Side-chain replacements in a nanobody modelled against bacterial endo-1,4-beta-xylanase Z

Target sequence: MLRKMLPGTLALLMLMSGASIQAEEKAQSGKQGAAELKTTIPVNMDYLIYLPENYDEKEKWPLMLFLHGAGERGDNLDLVTVHGPPKLIKNGKQFPFIVVSPQCPKEQLWQPVELTALLNDIEKNYKVDKDRIYVTGLSMGGFGTWSLAAYTPYRFAALVPICGGGEKFWVKKIKHVPIWVFHGAKDGAVPLDRSQTLVDVLKKEKADVSFTIYPEAGHDSWTETYNNPEVYEWLLKQKRKPEKEVRAAEAKAEAERKAKREAAKKKK

Starting nanobody, numbered sequentially like the target: QVQLQESGGGLVQAGGSLRLSCAASGNTDSLYLMGWYRQAPGKEREFVAAISRDGSTAYADSVKGRFTISRDNAKNTVYLQMNSLKPEDTAVYYCASNDFEYWGQGTQVTVSS

Folding the sequences together gives this model.
Amino acid sequence: MLRKMLPGTLALLMLMSGASIQAEEKAQSGKQGAAELKTTIPVNMDYLIYLPENYDEKEKWPLMLFLHGAGERGDNLDLVTVHGPPKLIKNGKQFPFIVVSPQCPKEQLWQPVELTALLNDIEKNYKVDKDRIYVTGLSMGGFGTWSLAAYTPYRFAALVPICGGGEKFWVKKIKHVPIWVFHGAKDGAVPLDRSQTLVDVLKKEKADVSFTIYPEAGHDSWTETYNNPEVYEWLLKQKRKPEKEVRAAEAKAEAERKAKREAAKKKK
Amino acid sequence: QVQLQESGGGLVQAGGSLRLSCAASGNTDSLYLMGWYRQAPGKEREFVAAISRDGSTAYADSVKGRFTISRDNAKNTVYLQMNSLKPEDTAVYYCASNDFEYWGQGTQVTVSS
């Protein structure tokens, strides 16, 4: 039909059929139409990985994802070793868990979708206990900790956000996750309110949240935190709560509150 | 409101040494990770070394073992000791606050063969 398509019937049938279908699905001048994007975006993220002593002797290990601050962004992994767990490891500390320390590219922020892709790949290639994944970070990485947890609220066993912040609207979606928050009272770079606001919402939701405020600290509240062995001891006690278990516990708790309200009314 | 001022650049023979200094002034509370970067003509600026307030250091592979970064927190000053200099170390060296992207004006280092 190239002649009518060329000019005629095939072109007309293809045009009429194509135009009719595409006119329903595609935008035209003066009209709104549906459109679709199906694509993939490559994720390129360099990281340091620490494997615990005797790694091959167990089937699964807890994993800590560590998110660095704004100053350690770049394309040189040695920068990642200036703070937190990768610093401690470089200086000889051993941990009884895997530590993954990615590097955020220059002029970027931590993106939950990219970190999720990283964790998916790590879980495929290493002996990860999926019920004992922890997330921690400082400053920009504290913000990253909050945002990643809210993005995948049933994935993590515990969080240690340090001198960060996040969205109050989303934080109650992670009220079932044990969280230990740290912040300096004199922090001039990220005001204490950025953590306090989120902790207040979580406390109203009766979450398992602890908040340690260093009364004399400025922005560096991570050095003392990561040097505190109780932080790691606390993390190792935590297990992930799957969505089904969280929803069942919430339903049970609501039923018990309803029964108590009805009983209290009858005793008047 | 941080100012960074580099000094100590100059001309040196291959194999020689130089010590760069970076004095910080203003609101220095925000200066937790300080660094040195360099830019040779026609090249992009590249990372050289960084030091945190507690003394933790990081280095580019090309300078490890030859360069040493240090800081004096009381003076708000960061140093770069450059030993065993090579012609490829020739560049303008910039002091920076990595946390907040404050930059100095740069100091020229020229290493002759």
């Amino acid at each position: 039909m190239l002649r009518k398509m060329l000019p005629g019937t095939l072109a007309l049938l293809m045009l009429m059929s194509g135009a009719s279908i595409q006119a329903e699905e595609k935008a035209q001048s003066g009209k709104q139409g549906a459109a679709e994007l199906k694509t993939t975006i490559p994720v390129n993220m360099d990281y340091l990985i620490y494997l615990p002593e005797n790694y091959d002797e167990k089937e699964k290990w807890p994993l800590m994802l560590f998110l660095h601050g704004a100053g350690e962004r770049g394309d040189n992994l040695d920068l990642v070793t200036v703070h937190g767990p990768p610093k401690l490891i470089k200086n000889g500390k051993q941990f009884p868990f895997i530590v993954v320390s990615p590097q955020c590219p220059k002029e970027q922020l931590w993106q939950p979708v990219e970190l999720t892709a990283l964790l998916n790949d790590i879980e495929k290639n290493y002996k990860v206990d999926k019920d004992r994944i922890y997330v921690t970070g400082l400053s920009m990485g504290g913000f990253g900790t909050w945002s990643l947890a809210a993005y995948t609220p049933y994935r993590f066993a515990a969080l240690v956000p340090i001198c960060g912040g996040g969205e109050k609207f989303w934080v109650k979606k992670i009220k079932h996750v044990p969280i230990w928050v740290f912040h300096g009272a004199k922090d001039g770079a990220v005001p204490l309110d950025r953590s306090q606001t989120l902790v207040d919402v979580l406390k109203k939701e009766k979450a398992d949240v602890s908040f340690t405020i260093y009364p004399e600290a400025g922005h560096d509240s991570w050095t003392e935190t990561y040097n505190n062995p109780e932080v790691y001891e606390w993390l190792l006690k935590q297990k992930r709560k799957p969505e089904k278990e969280v929803r069942a516990a919430e339903a049970k708790a609501e039923a018990e509150r309803k029964a108590k309200r009805e009983a209290a009314k009858k005793k008047k | 409101q941080v100012q960074l001022q580099e000094s100590g650049g100059g001309l040196v023979q291959a194999g020689g040494s130089l010590r760069l200094s970076c004095a910080a002034s203003g609101n220095t509370d925000s200066l937790y990770l300080m660094g040195w970067y360099r830019q040779a003509p026609g090249k992009e600026r590249e990372f050289v070394a960084a030091i945190s307030r507690d003394g933790s250091t990081a280095y580019a592979d090309s300078v490890k073992g030859r360069f040493t970064i240090s800081r004096d927190n009381a003076k708000n000053t960061v140093y770069l000791q450059m030993n065993s200099l090579k012609p490829e170390d020739t560049a303008v060296y910039y002091c920076a606050s990595n946390d907040f992207e404050y930059w100095g004006q740069g100091t020229q280092v020229t290493v002759s063969s």

All complexes described here were computer models, so both the structures and the binding outcomes were predicted rather than measured.

1. The first round combined Y32T in CDR1 with D54N in CDR2, and the variant was predicted to bind far more weakly than the starting nanobody. Tyr32 had rested against target His219 and Asp220 and hydrogen-bonded to the His219 backbone, while Asp54 had formed a salt bridge with target Lys87. Threonine shortened the first side chain and asparagine neutralized the second. No reliable pose emerged, and the two effects could not be separated.

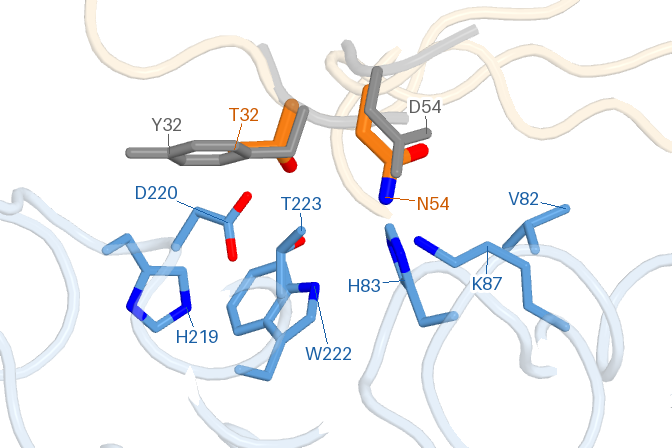
Y32T and D54N laid onto the earlier pose near target His219, Asp220 and Lys87, with old side chains gray, new ones orange and target residues blue. The close-ups each come from a single predicted structure, whose polar contacts are dashed; the discussion ignores those that don't recur across predictions.

2. With S56F in CDR2, predicted binding was much weaker than for the unchanged parent sequence. Ser56 had lain against target Val82. Although phenylalanine might suit a hydrophobic neighbor, the model found no dependable placement for this variant, suggesting too little room for the ring.

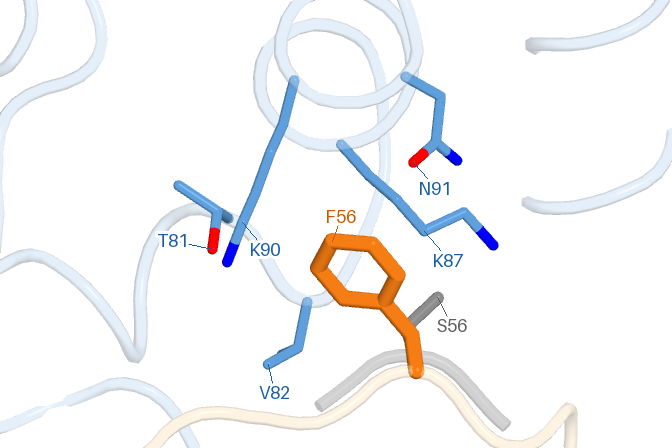
S56F beside target Thr81, Val82 and Lys87.

3. The CDR2 replacements S52V and S56K together were predicted to bind far more weakly. Ser52 had only grazed target Val82 and His83, and Ser56 had packed on Val82. The pose became uncertain. A long lysine at 56 may have been crowded or repelled by target Lys87, although valine could also have contributed.

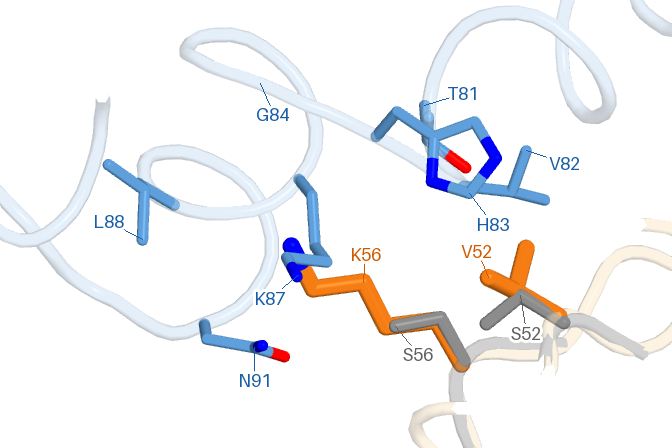
S52V and S56K laid onto the earlier pose near target Val82, His83 and Lys87.

4. Pairing L33P in CDR1 with D99E in CDR3 sharply weakened predicted binding, leaving no trustworthy pose. Leu33 had covered target Gly71, Glu72 and Val82, and Asp99 had sat near the like-charged Glu72. Proline may have sacrificed that packing or distorted the loop, while glutamate retained the unfavorable charge.

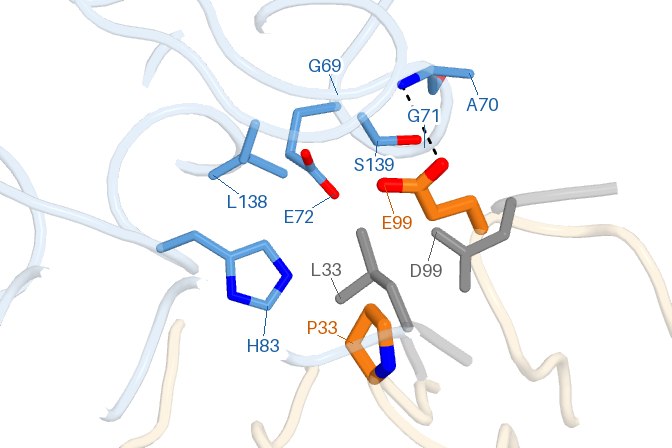
L33P and D99E near target Gly71, Glu72 and His83.

5. A variant carrying S56M and T57Y in CDR2 was also expected to bind much more weakly. In the parent sequence, Ser56 touched target Val82 and the Thr57 backbone hydrogen-bonded to target Lys90. Both replacements added bulk, and the complex could not be placed with confidence. Crowding at 56 again fitted the result, though tyrosine's share was unknown.

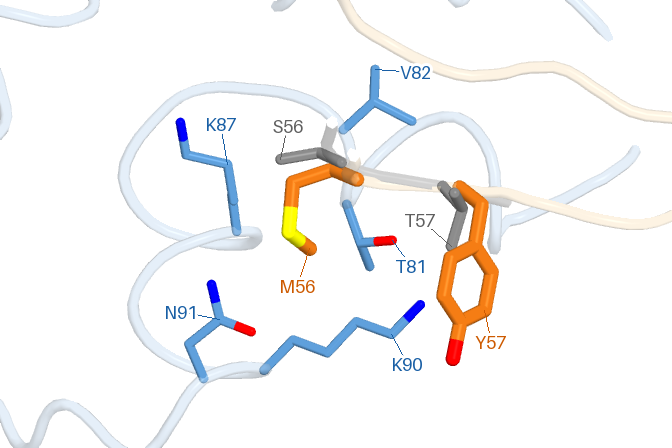
S56M and T57Y near target Val82, Lys87 and Lys90.

6. D54L alone produced a large fall in predicted binding. Leucine is close to aspartate in size but cannot form the salt bridge with target Lys87, and no convincing pose remained. Together with round 1, this suggested that position 54 needed a negative charge.

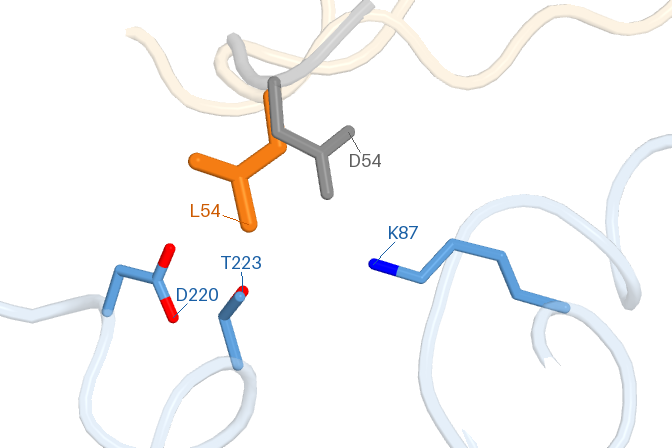
D54L laid onto the earlier pose near target Lys87, Asp220 and Thr223.

7. The Y32N variant was predicted to bind more tightly and became the parent sequence. Asn32 gave up tyrosine's packing and hydrogen bond, only brushing target His83, Asp220 and Trp222. However, binder Asp29 gained hydrogen bonds to the backbones of target Gly188 and His219 and packed against Gly218. Removing the ring may have let CDR1 settle differently, which also suggested that lost charge, more than lost bulk, had mattered in round 1.

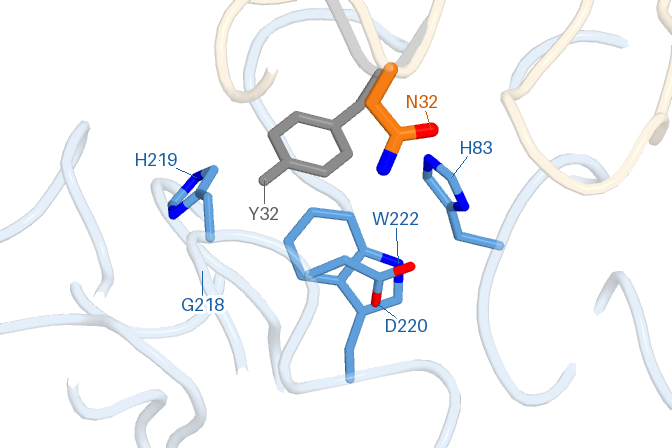
Y32N near target His83, His219, Asp220 and Trp222.

8. Replacing the new asparagine through N32W gave weaker predicted binding. Trp32 restored packing on target His219 and Asp220, but binder Asp29 lost its contact with target Gly218, and binder Glu101 approached the like-charged target Glu107. A large ring apparently cost more elsewhere than it gained locally, and Asn32 was kept.

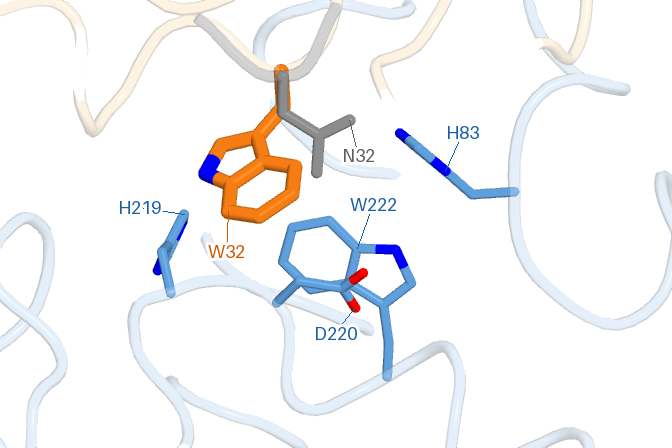
N32W near target His219, Asp220 and Trp222.

9. D54E with N98P in CDR3 was predicted to bind more tightly, and both replacements entered the parent sequence. The longer Glu54 kept the salt bridge with target Lys87 and also packed against it. Pro98 still lay on target Gly71 but lacked asparagine's hydrogen bond to that backbone, a role binder Asp99 took over. Framework Glu44 gained a salt bridge with target Lys106, while Asp29 lost the contacts acquired in round 7. Better reach at 54 or a stiffer CDR3 could have helped, but neither replacement was tested alone.

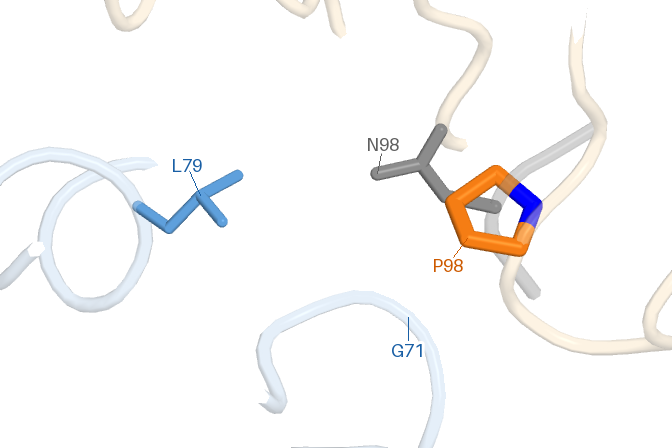
N98P near target Gly71 and Leu79.

10. Predicted binding dropped steeply with S30G in CDR1 and S56R. Ser30 had lightly touched target Gly188, Ala189 and His219, and Ser56 had packed on target Val82. The variant had no well-defined pose. Arginine was another oversized residue at 56 and brought positive charge near target Lys87, while glycine may have loosened CDR1.

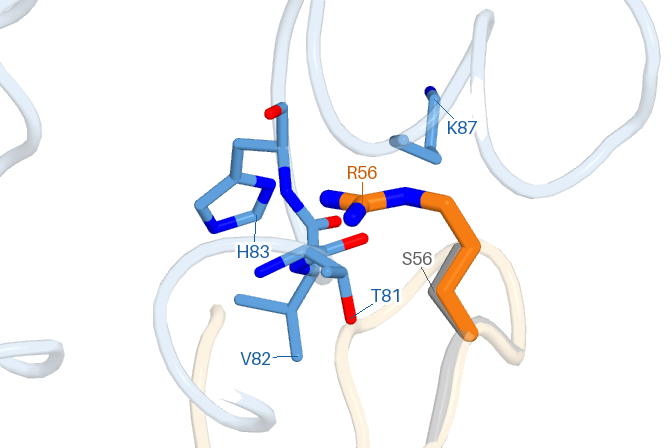
S56R laid onto the earlier pose near target Val82, His83 and Lys87.

11. T57K and the CDR3 replacement F100Y yielded a nanobody predicted to bind far more weakly. Lys57 preserved the backbone hydrogen bond to target Lys90, and Tyr100 packed on target Ala189 as phenylalanine had. These contacts did not explain the loss. Repulsion between the lysines and a poorly accommodated tyrosine hydroxyl were both possible.

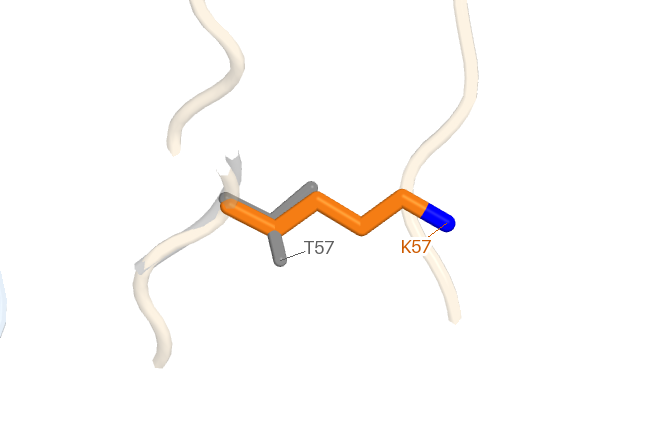
T57K, with no target residue close enough to be drawn.

12. Changing adjacent CDR2 residues, A58G and Y59W, led to much weaker predicted binding and an unresolved pose. Ala58 had nestled against target Asp78 and Leu79, and the Tyr59 backbone had hydrogen-bonded to Asp78. Losing the methyl group or accommodating the larger ring may have unsettled this stretch.

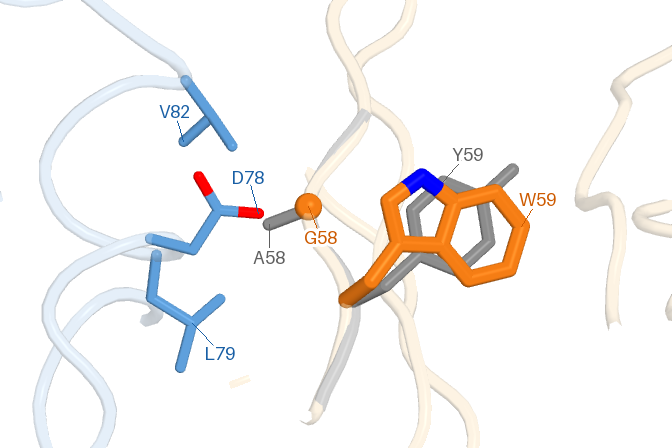
A58G and Y59W laid onto the earlier pose near target Asp78, Leu79 and Val82.

13. T57D left predicted binding essentially unchanged and was not adopted in this round. Asp57 made the same hydrogen bond to target Lys90 as threonine, through its backbone, and the added charge formed no salt bridge.

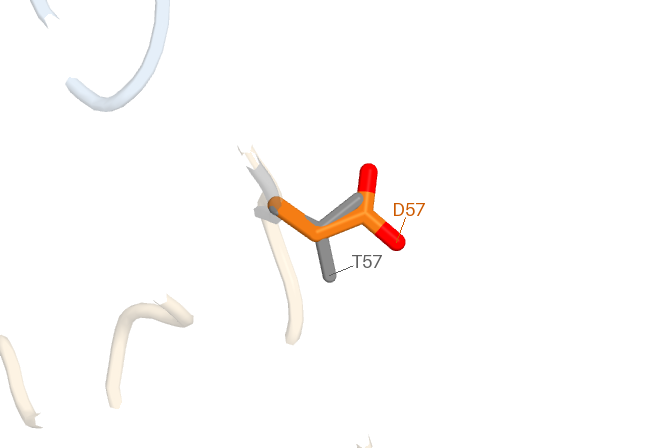
T57D, with no target residue near enough to be shown.

14. The combination of S52I and P98T was predicted to bind more weakly than the parent sequence. Ile52 packed on target Val82 and His83, which serine had scarcely reached, and Thr98 replaced proline's packing on target Gly71 with a hydrogen bond to its backbone. Binder Leu33 exchanged target Glu72 for Leu79, and binder Glu54 lost both its packing and its salt bridge with target Lys87. That loss plausibly outweighed the gains, though either replacement could have caused it.

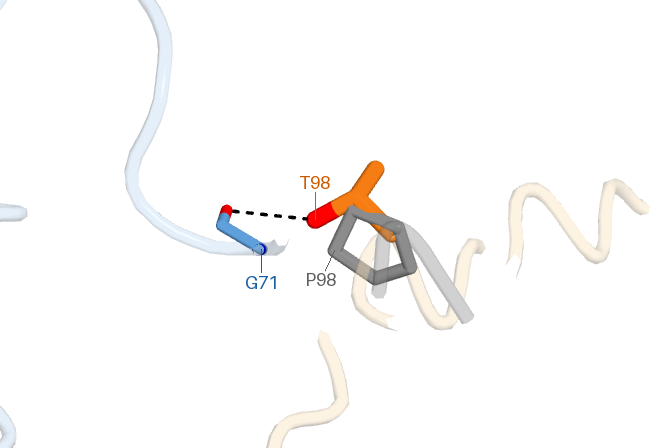
P98T beside target Gly71.

15. When T57D was accompanied by T28I in CDR1, the nanobody was predicted to bind more tightly, and both were carried forward. Asp57 retained the backbone hydrogen bond to target Lys90, and neither threonine nor isoleucine at 28 touched the target consistently. Since T57D alone had been neutral, the gain pointed to Ile28, by itself or with Asp57. The contacts offered no explanation.

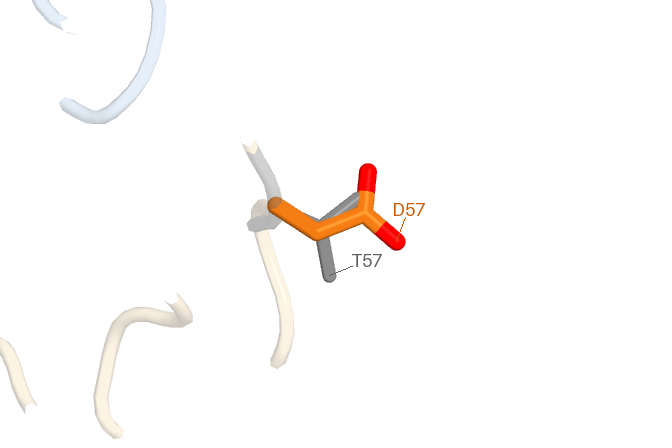
T57D, with no target residue within drawing range.

16. S30G together with S52K was predicted to bind far more weakly, and the parent sequence was retained. Both serines had made only glancing contacts, Ser30 with target Gly188, Ala189 and His219, and Ser52 with target Val82 and His83. No credible pose was obtained. Lysine may have been too large beside Val82, but S30G had also appeared in round 10 and could have contributed to both losses.

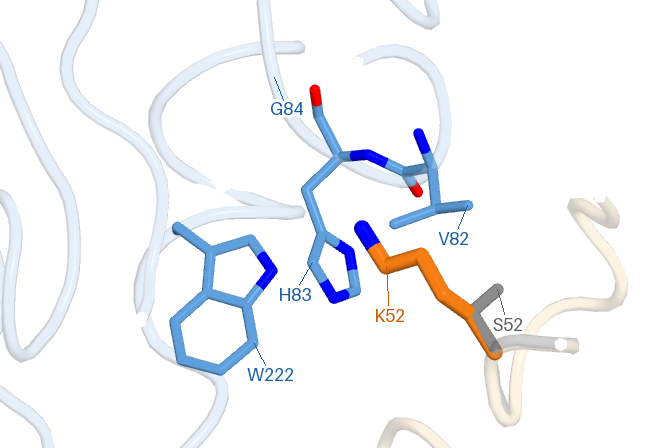
S52K laid onto the earlier pose near target Val82, His83 and Trp222.

The best design came from round 15 and carried T28I, Y32N, D54E, T57D and N98P. It had a confidently modelled interface and was predicted to bind far more tightly than the starting nanobody.

Final sequence: QVQLQESGGGLVQAGGSLRLSCAASGNIDSLNLMGWYRQAPGKEREFVAAISREGSDAYADSVKGRFTISRDNAKNTVYLQMNSLKPEDTAVYYCASPDFEYWGQGTQVTVSS

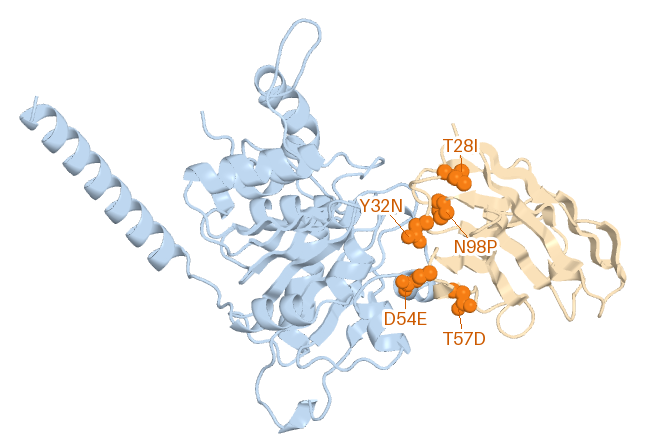
The final complex, with the target pale blue, the binder pale orange and side chains that differ from the start shown as orange spheres.

Overall, the predictions favored a binder that fitted closely against the target's helical residues and paired with the surrounding charges. Binder Leu33 covered target Gly71, Glu72 and Val82, framework Phe47 met Asn76 and Leu79, and Ala58 rested on Asp78 and Leu79. The backbones of binder residues 57 and 59 bonded to target Lys90 and Asp78, respectively. In CDR3, Pro98 and Asp99 engaged target Gly71, and Phe100 lay on Ala189. Salt bridges joined binder Glu54 to target Lys87, Glu44 to Lys106, Lys64 to Asp78 and Glu101 to Arg73, although binder Asp99 remained near the like-charged target Glu72.

The clearest predicted preferences were for an acidic side chain at binder position 54, a small serine at 56 and asparagine over an aromatic ring at 32. Evidence from paired replacements more tentatively favored proline at 98, isoleucine at 28, and keeping Ser30, Leu33, Ser52, Ala58, Tyr59 and Phe100. Position 57 accepted threonine or aspartate. The models argued against neutralizing position 54 or enlarging position 56 and, less certainly, against adding positive charge to CDR2 near target Lys87 and Lys90.